Researcher: A tryptophan, the only one in its chain, sits among the many charged side chains of a helical site on tubulin-specific chaperone A from Agaricomycetes. That protein is our target, and the starting design is a 63-residue minibinder.

Target sequence: MSDIATIRRQLKIKTGVVKRLTKEVKVYEAEVEVLQKRLDKFIEESAEEWDIKNGRKVLEEGMKMIPDTQNRLSNYAKELVDIVGHAKQEPAFNGDADLAAAEDALKNAGFTS

Starting design: MSEEEEREERLREFLEDLERIISDNEEDIIRVAASGGGASEDARMVLEDFLRPLRFLFNKYRP

Predicted structure:
């Protein structure tokens, strides 16, 4: 029993994080598309140099957000996989809702087991 | 579109992004706090995950 509460707490915390980061990757992918189009429009319309320079800088920052978020997602998903593995060894987690939610979050993030 | 309409649209976009960042992170922050965790690793994790999108939001809308 002493490890059950710890496993449950970590299931809840890391499930939430994996779900959020999965969503954030998609947000930044969409954002980069918007920023690229904005920069392309600045260049096409011969906008002033500072508008083009700033648009390029923001696009570069947005492009970095994608791999950074993917890397954080991967790290926490691997932690969640380990926590799920521990939970599956405990009879107390048979049919457990927190365990099922964790497995669903991993599936949606592309980390099936 | 007038300059005033453009400013209003940018402000709306900023507020929508800010609301999304708060909404998406609020539950994780409360969950870590409510677990009595305050284990520095979990607290650091949710804080860093909250601050990163905020910094990007600020840079995106800086005049």
């Amino acid at each position: 029993m002493s490890d059950i509460a710890t496993i449950r707490r970590q299931l809840k915390i890391k499930t939430g994080v994996v779900k959020r980061l999965t969503k954030e990757v998609k947000v930044y992918e969409a954002e980069v598309e918007v920023l690229q189009k904005r920069l392309d429009k600045f260049i096409e319309e011969s906008a002033e140099e500072w508008d083009i320079k700033n648009g390029r800088k923001v696009l570069e920052e947005g492009m970095k957000m994608i791999p950074d978020t993917q890397n954080r997602l991967s790290n926490y998903a691997k932690e969640l996989v380990d926590i799920v593995g521990h939970a599956k060894q405990e009879p107390a987690f048979n049919g457990d809702a927190d365990l099922a939610a964790a497995e669903d979050a991993l599936k949606n993030a592309g980390f099936t087991s | 579109m007038s300059e005033e309409e453009e400013r209003e649209e940018r402000l709306r976009e900023f507020l929508e992004d800010l609301e999304r960042i708060i909404s998406d992170n609020e539950e994780d922050i409360i969950r870590v706090a409510a677990s009595g965790g305050g284990a520095s690793e979990d607290a650091r994790m949710v804080l860093e995950d909250f601050l990163r999108p905020l910094r990007f939001l600020f840079n995106k809308y800086r005049p």

Modeller: Every structure and binding effect here comes from computation rather than measurement. Each trial makes an edit to the best binder so far, the incumbent, and is judged against it.

Researcher: Does F56K, in the binder's second helix, favour or disfavour binding?

Modeller: It strongly disfavours predicted binding. F56 nestles against the target's Y28, E31, E61, G62 and M65, and with lysine there the complex has no reliable placement. The nearby glutamates might seem to invite a positive charge, but a flexible, charged chain is probably a poor substitute for a flat ring lying against tyrosine, methionine and glycine.

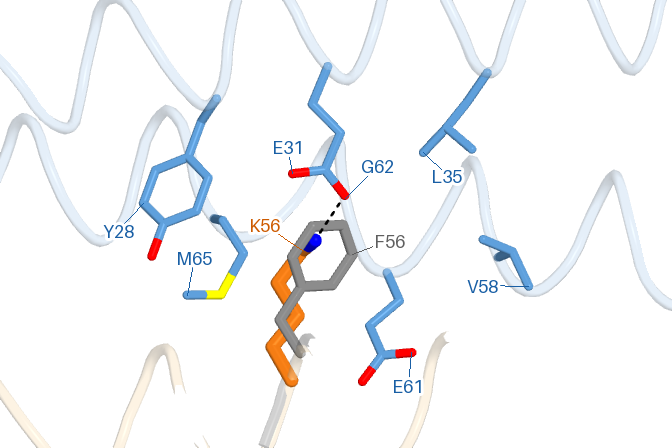
F56K beside target residues including Y28, E31, E61, G62 and M65, with the old side chain gray, the new one orange and the target's residues blue. In every panel, a dashed line is a polar contact in that particular model; the text goes by what most predictions agree on, which may be fewer bonds.

Researcher: Is S35A, in the first helix, harmful or helpful to the complex?

Modeller: Helpful, by the prediction, and it becomes the incumbent. Serine and alanine both rest against the target's R9. Alanine suits a helix better and has no hydroxyl to bury, which may account for the gain. The shifts elsewhere don't explain it: the binder's D42 loses its salt bridge to R9 and approaches the like-charged E79, while its M45 leaves V17 and its R52 loses a salt bridge to D68.

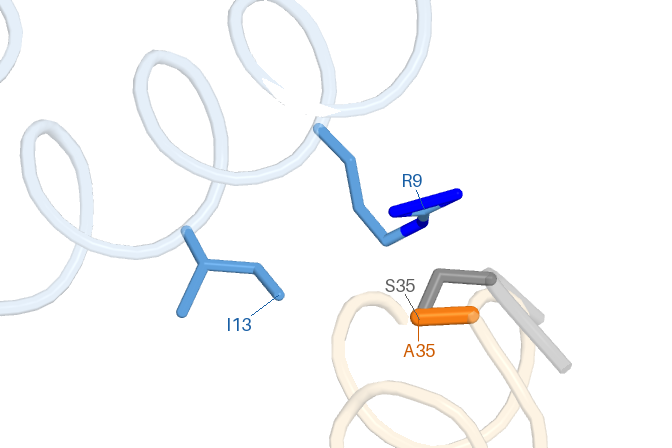
S35A with the target's R9 and I13.

Researcher: Would one anticipate the G37E variant binding less well than the incumbent?

Modeller: No, comparable binding is anticipated, and the incumbent stays. This position belongs to the binder's second helix, but neither glycine nor glutamate makes a lasting contact with the target, so the added charge presumably has little to act on.

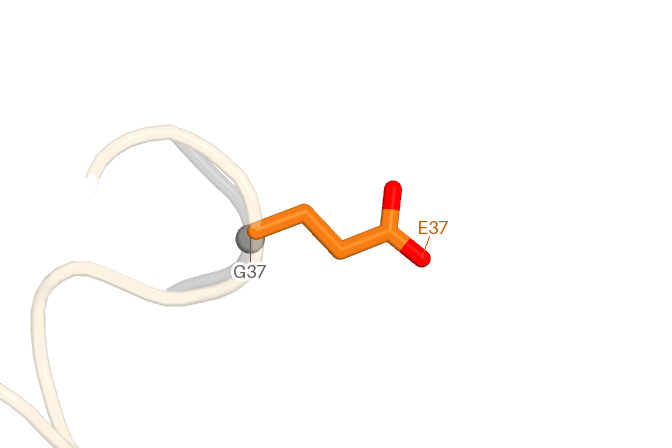
G37E, with no target residue near enough to be drawn.

Researcher: Would N59R, late in the second helix, tighten or loosen the grip?

Modeller: Neither, the prediction says, so it is not kept. N59 touches the target's E61 and hydrogen-bonds to it. Arginine still touches E61 but gives up the hydrogen bond without forming a salt bridge. Placing opposite charges side by side does not guarantee that they pair.

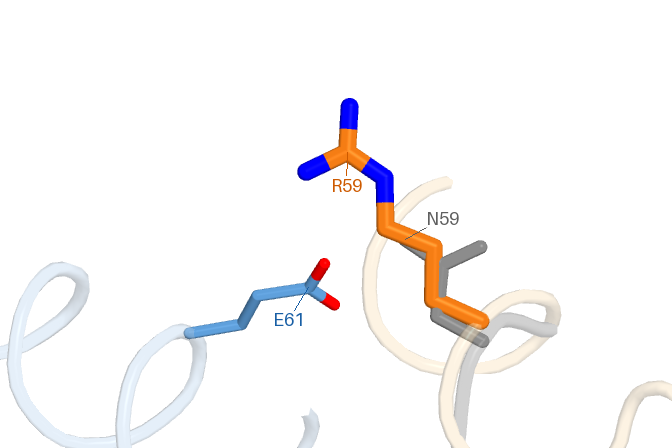
N59R with the target's E61.

Researcher: Should I expect D28V, in the first helix, to boost binding?

Modeller: No, expect a steep decline. D28 lies against the target's G16, V17 and R20 and forms a salt bridge with that arginine. The valine variant finds no dependable binding arrangement. Valine might look suited to a glycine and another valine, but it cannot pair with R20, and its branched shape may fit poorly where the helices meet.

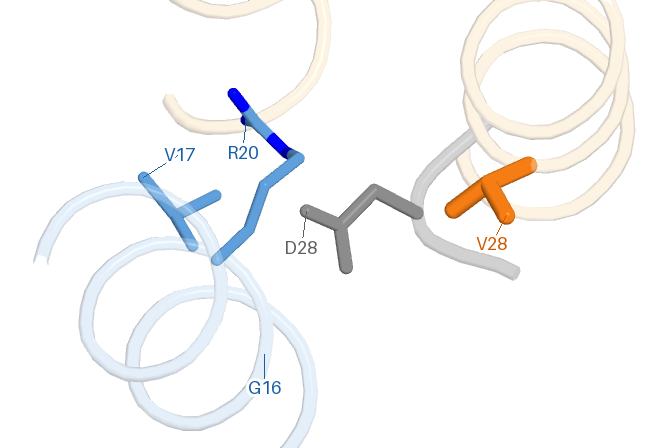
D28V laid onto the earlier design's pose, with the target's G16, V17 and R20.

Researcher: True or false: relative to the incumbent, K60Q would favour binding.

Modeller: False; it is predicted to disfavour binding heavily. K60, toward the end of the binder's second helix, runs along the target's E31 and V58 and makes a salt bridge with E31. With glutamine, the model cannot place the binder with confidence. Glutamine is polar and fairly long but neutral, so the missing charge is a plausible cause.

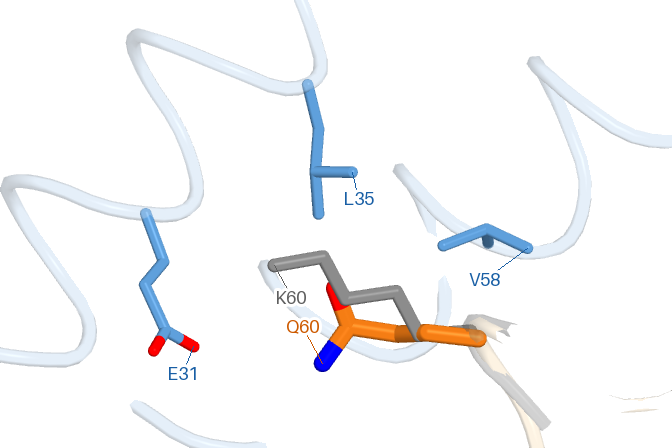
K60Q with the target's E31, L35 and V58.

Researcher: How about R10Q, in the first helix: favourable or unfavourable?

Modeller: Unfavourable in the prediction, though more moderately. The binder's R10 sits near the target's R38, a like charge, whereas glutamine makes no persistent contact. The binder's D42 also stops crowding the target's E79. Both changes look like relief from repulsion, so the contacts don't explain the loss. R10 stays.

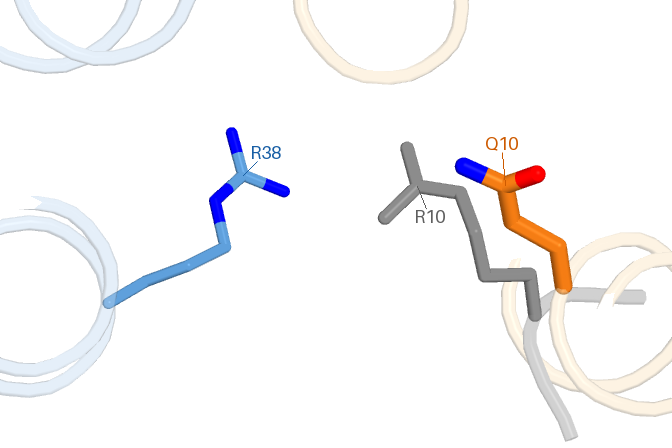
R10Q with the target's R38.

Researcher: Does P53D, in the middle of the second helix, help or harm the complex?

Modeller: It is predicted to help, and it joins S35A in the new incumbent. Proline only grazes the target's Y28 and M65. Aspartate hydrogen-bonds to Y28, although it also comes near the like-charged E24. Next door, the binder's R52 gains salt bridges to E24 and D68, while hydrogen bonds from the binder's M45 to R72 and from its N59 to E61 disappear. The new polar contacts may outweigh those costs, and removing a proline may also steady the helix.

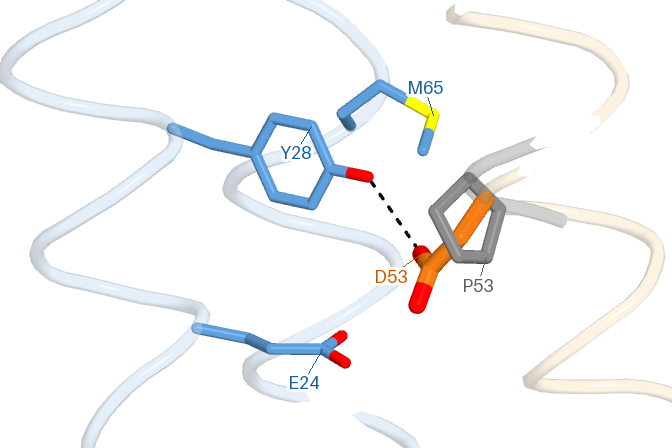
P53D with the target's E24, Y28 and M65.

Researcher: Would you anticipate weaker binding from R62K, in the binder's tail?

Modeller: No, predicted binding is about the same, and the incumbent stands. Arginine in this loop lies close to the target's K57, and so does lysine. The edit leaves the same meeting of positive charges, which probably explains why so little changes.

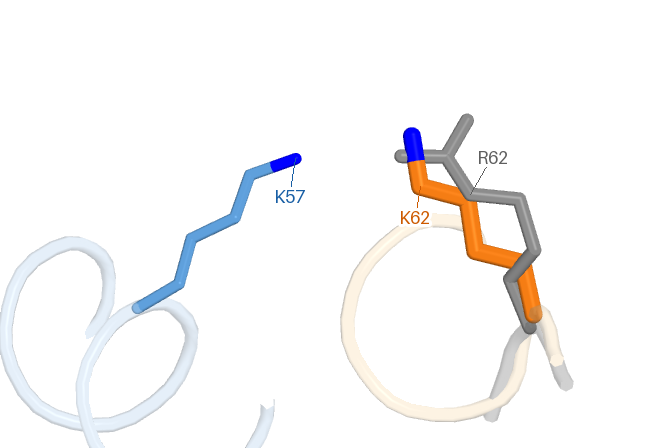
R62K with the target's K57.

Researcher: Does K60S make the grip tighter or looser?

Modeller: Much looser, as modelled. The lysine's salt bridge to the target's E31 goes, along with its packing there, and serine merely brushes V58. The binder's R62 also no longer sits close to the target's K57. Serine seems to lack both the reach and the charge this position uses.

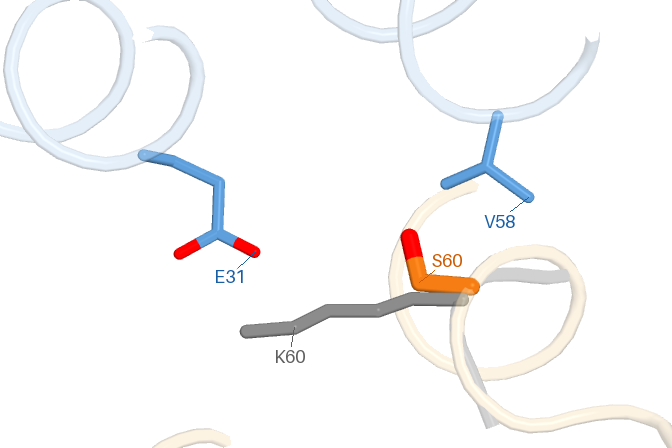
K60S with the target's E31 and V58.

Researcher: Is a boost likely from D49L, in the second helix?

Modeller: No, a large decline is expected. D49 forms salt bridges with the target's R20 and R72. Leucine fits against R20, L21 and R72, with a backbone hydrogen bond to R20, but the salt bridges are gone. Elsewhere, the binder's N25 and N59 gain hydrogen bonds to R20 and E61, and its D24 nears the like-charged E24. The added packing apparently cannot make up for taking a negative charge from between the arginines.

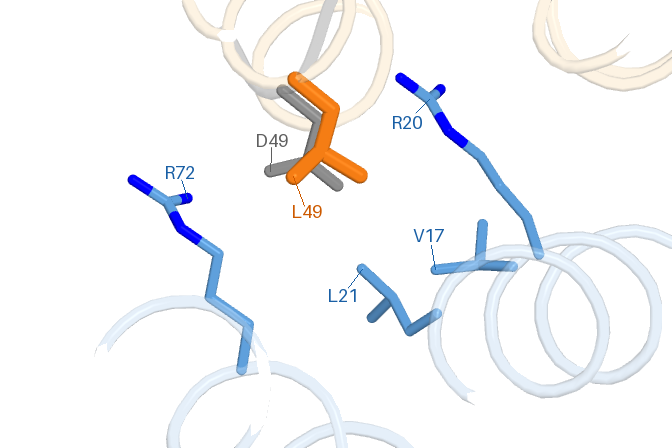
D49L with the target's V17, R20, L21 and R72.

Researcher: True or false: K60L would improve on the incumbent.

Modeller: False; predicted binding is far weaker. Leucine settles against the target's L35 and gives up the lysine's contacts with E31 and V58. Neutral polar, small and hydrophobic replacements all fare badly here, and none can form the salt bridge to E31. That suggests the position needs a positive charge on a long side chain.

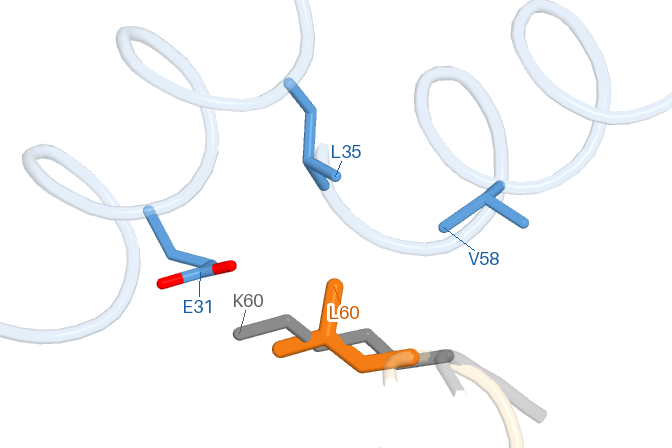
K60L with the target's E31, L35 and V58.

Researcher: Which way does R52I, in the second helix, move binding?

Modeller: Sharply down, in the prediction. The binder's R52 makes salt bridges to the target's E24 and D68, hydrogen-bonds to T69, and lies along M65 and the like-charged R72. With isoleucine, no trustworthy pose emerges. A shorter, branched hydrocarbon can supply none of those polar interactions, which probably accounts for the drop.

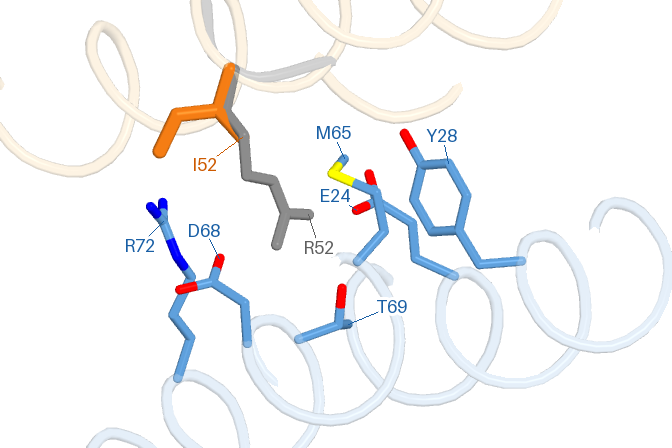
R52I laid onto the earlier design's pose, with the target's E24, Y28, M65, D68, T69 and R72.

Researcher: And is R52K harmful or helpful?

Modeller: Neither; it is predicted to be roughly neutral, so arginine stays. Lysine keeps the salt bridge to the target's D68 and remains near R72, which the binder's D49 now rests against. It loses the links to E24, T69 and M65 at little apparent cost. Set beside isoleucine, this suggests that a positive charge within reach of D68 matters more than arginine's full network.

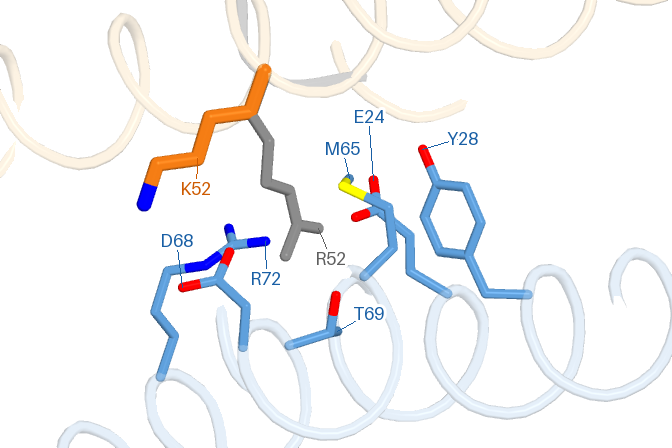
R52K with the target's E24, Y28, M65, D68, T69 and R72.

Researcher: Would one expect V46N, also in the second helix, to bind less well than the incumbent?

Modeller: Yes, much weaker binding is anticipated. Valine and asparagine both make only glancing contact with the target's V17, R20 and Y76, and the binder's N25 even gains a hydrogen bond to R20. The contacts don't account for the loss. Perhaps asparagine, polar and a poor helix former, unsettles the binder's own packing.

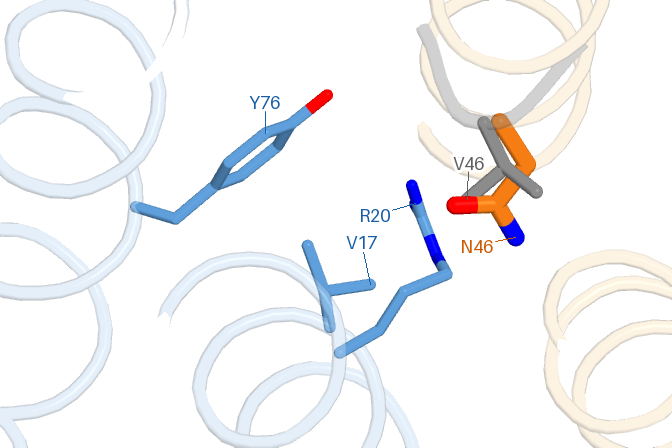
V46N with the target's V17, R20 and Y76.

Researcher: Would A35K tighten or loosen the hold on the target?

Modeller: Loosen it greatly, the model predicts. Alanine sits snugly against the target's R9, while lysine scarcely reaches it in the new pose. A long, positive side chain may be unwelcome beside that arginine through bulk, charge or both. With serine also trailing alanine, the position seems to prefer something small and nonpolar.

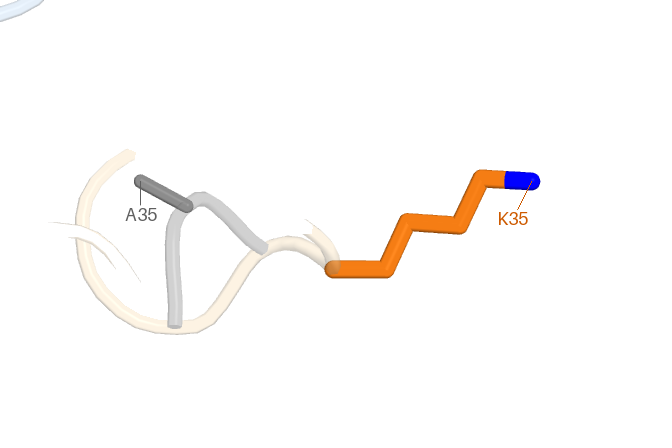
A35K, with the old binder laid onto the new pose and no target residue near enough to be drawn.

Researcher: Which design comes out best overall?

Modeller: The one carrying S35A+P53D. It is predicted to bind far better than the start, and its interface is modelled with confidence.

Final design: MSEEEEREERLREFLEDLERIISDNEEDIIRVAAAGGGASEDARMVLEDFLRDLRFLFNKYRP

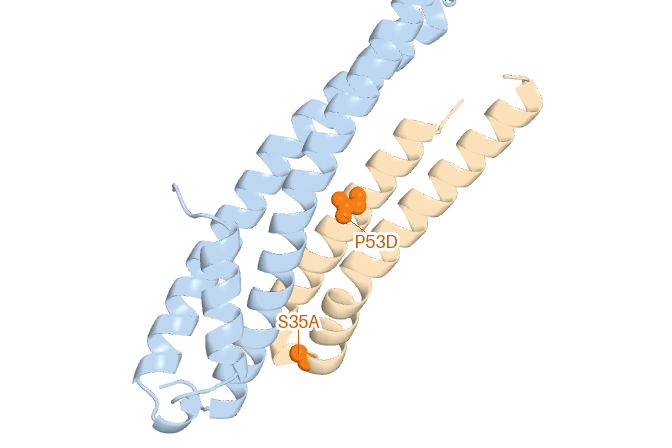
The whole final complex, with the target pale blue, the binder pale orange and the side chains that differ from the start as orange spheres.

Researcher: So what does this target want from a binder?

Modeller: The predictions favour matched charges around an aromatic anchor. The binder's F56 supplies that anchor against the target's Y28, G62 and M65. Aspartates at binder positions 28 and 49 meet the target's R20, with the latter also reaching R72. Arginine or lysine at 52 pairs with the target's D68, and lysine at 60 with its E31. Alanine is favoured at 35, beside the target's R9, and aspartate over proline at 53, where it hydrogen-bonds to the target's Y28.

The predictions argue against trading those salt bridges for hydrophobic or neutral side chains, and against lysine at 35 or 56. They also favour keeping the binder's V46 and R10, although the contacts give little hint of why. Binder positions 37, 59 and 62 tolerate the edits tried, with no predicted gain.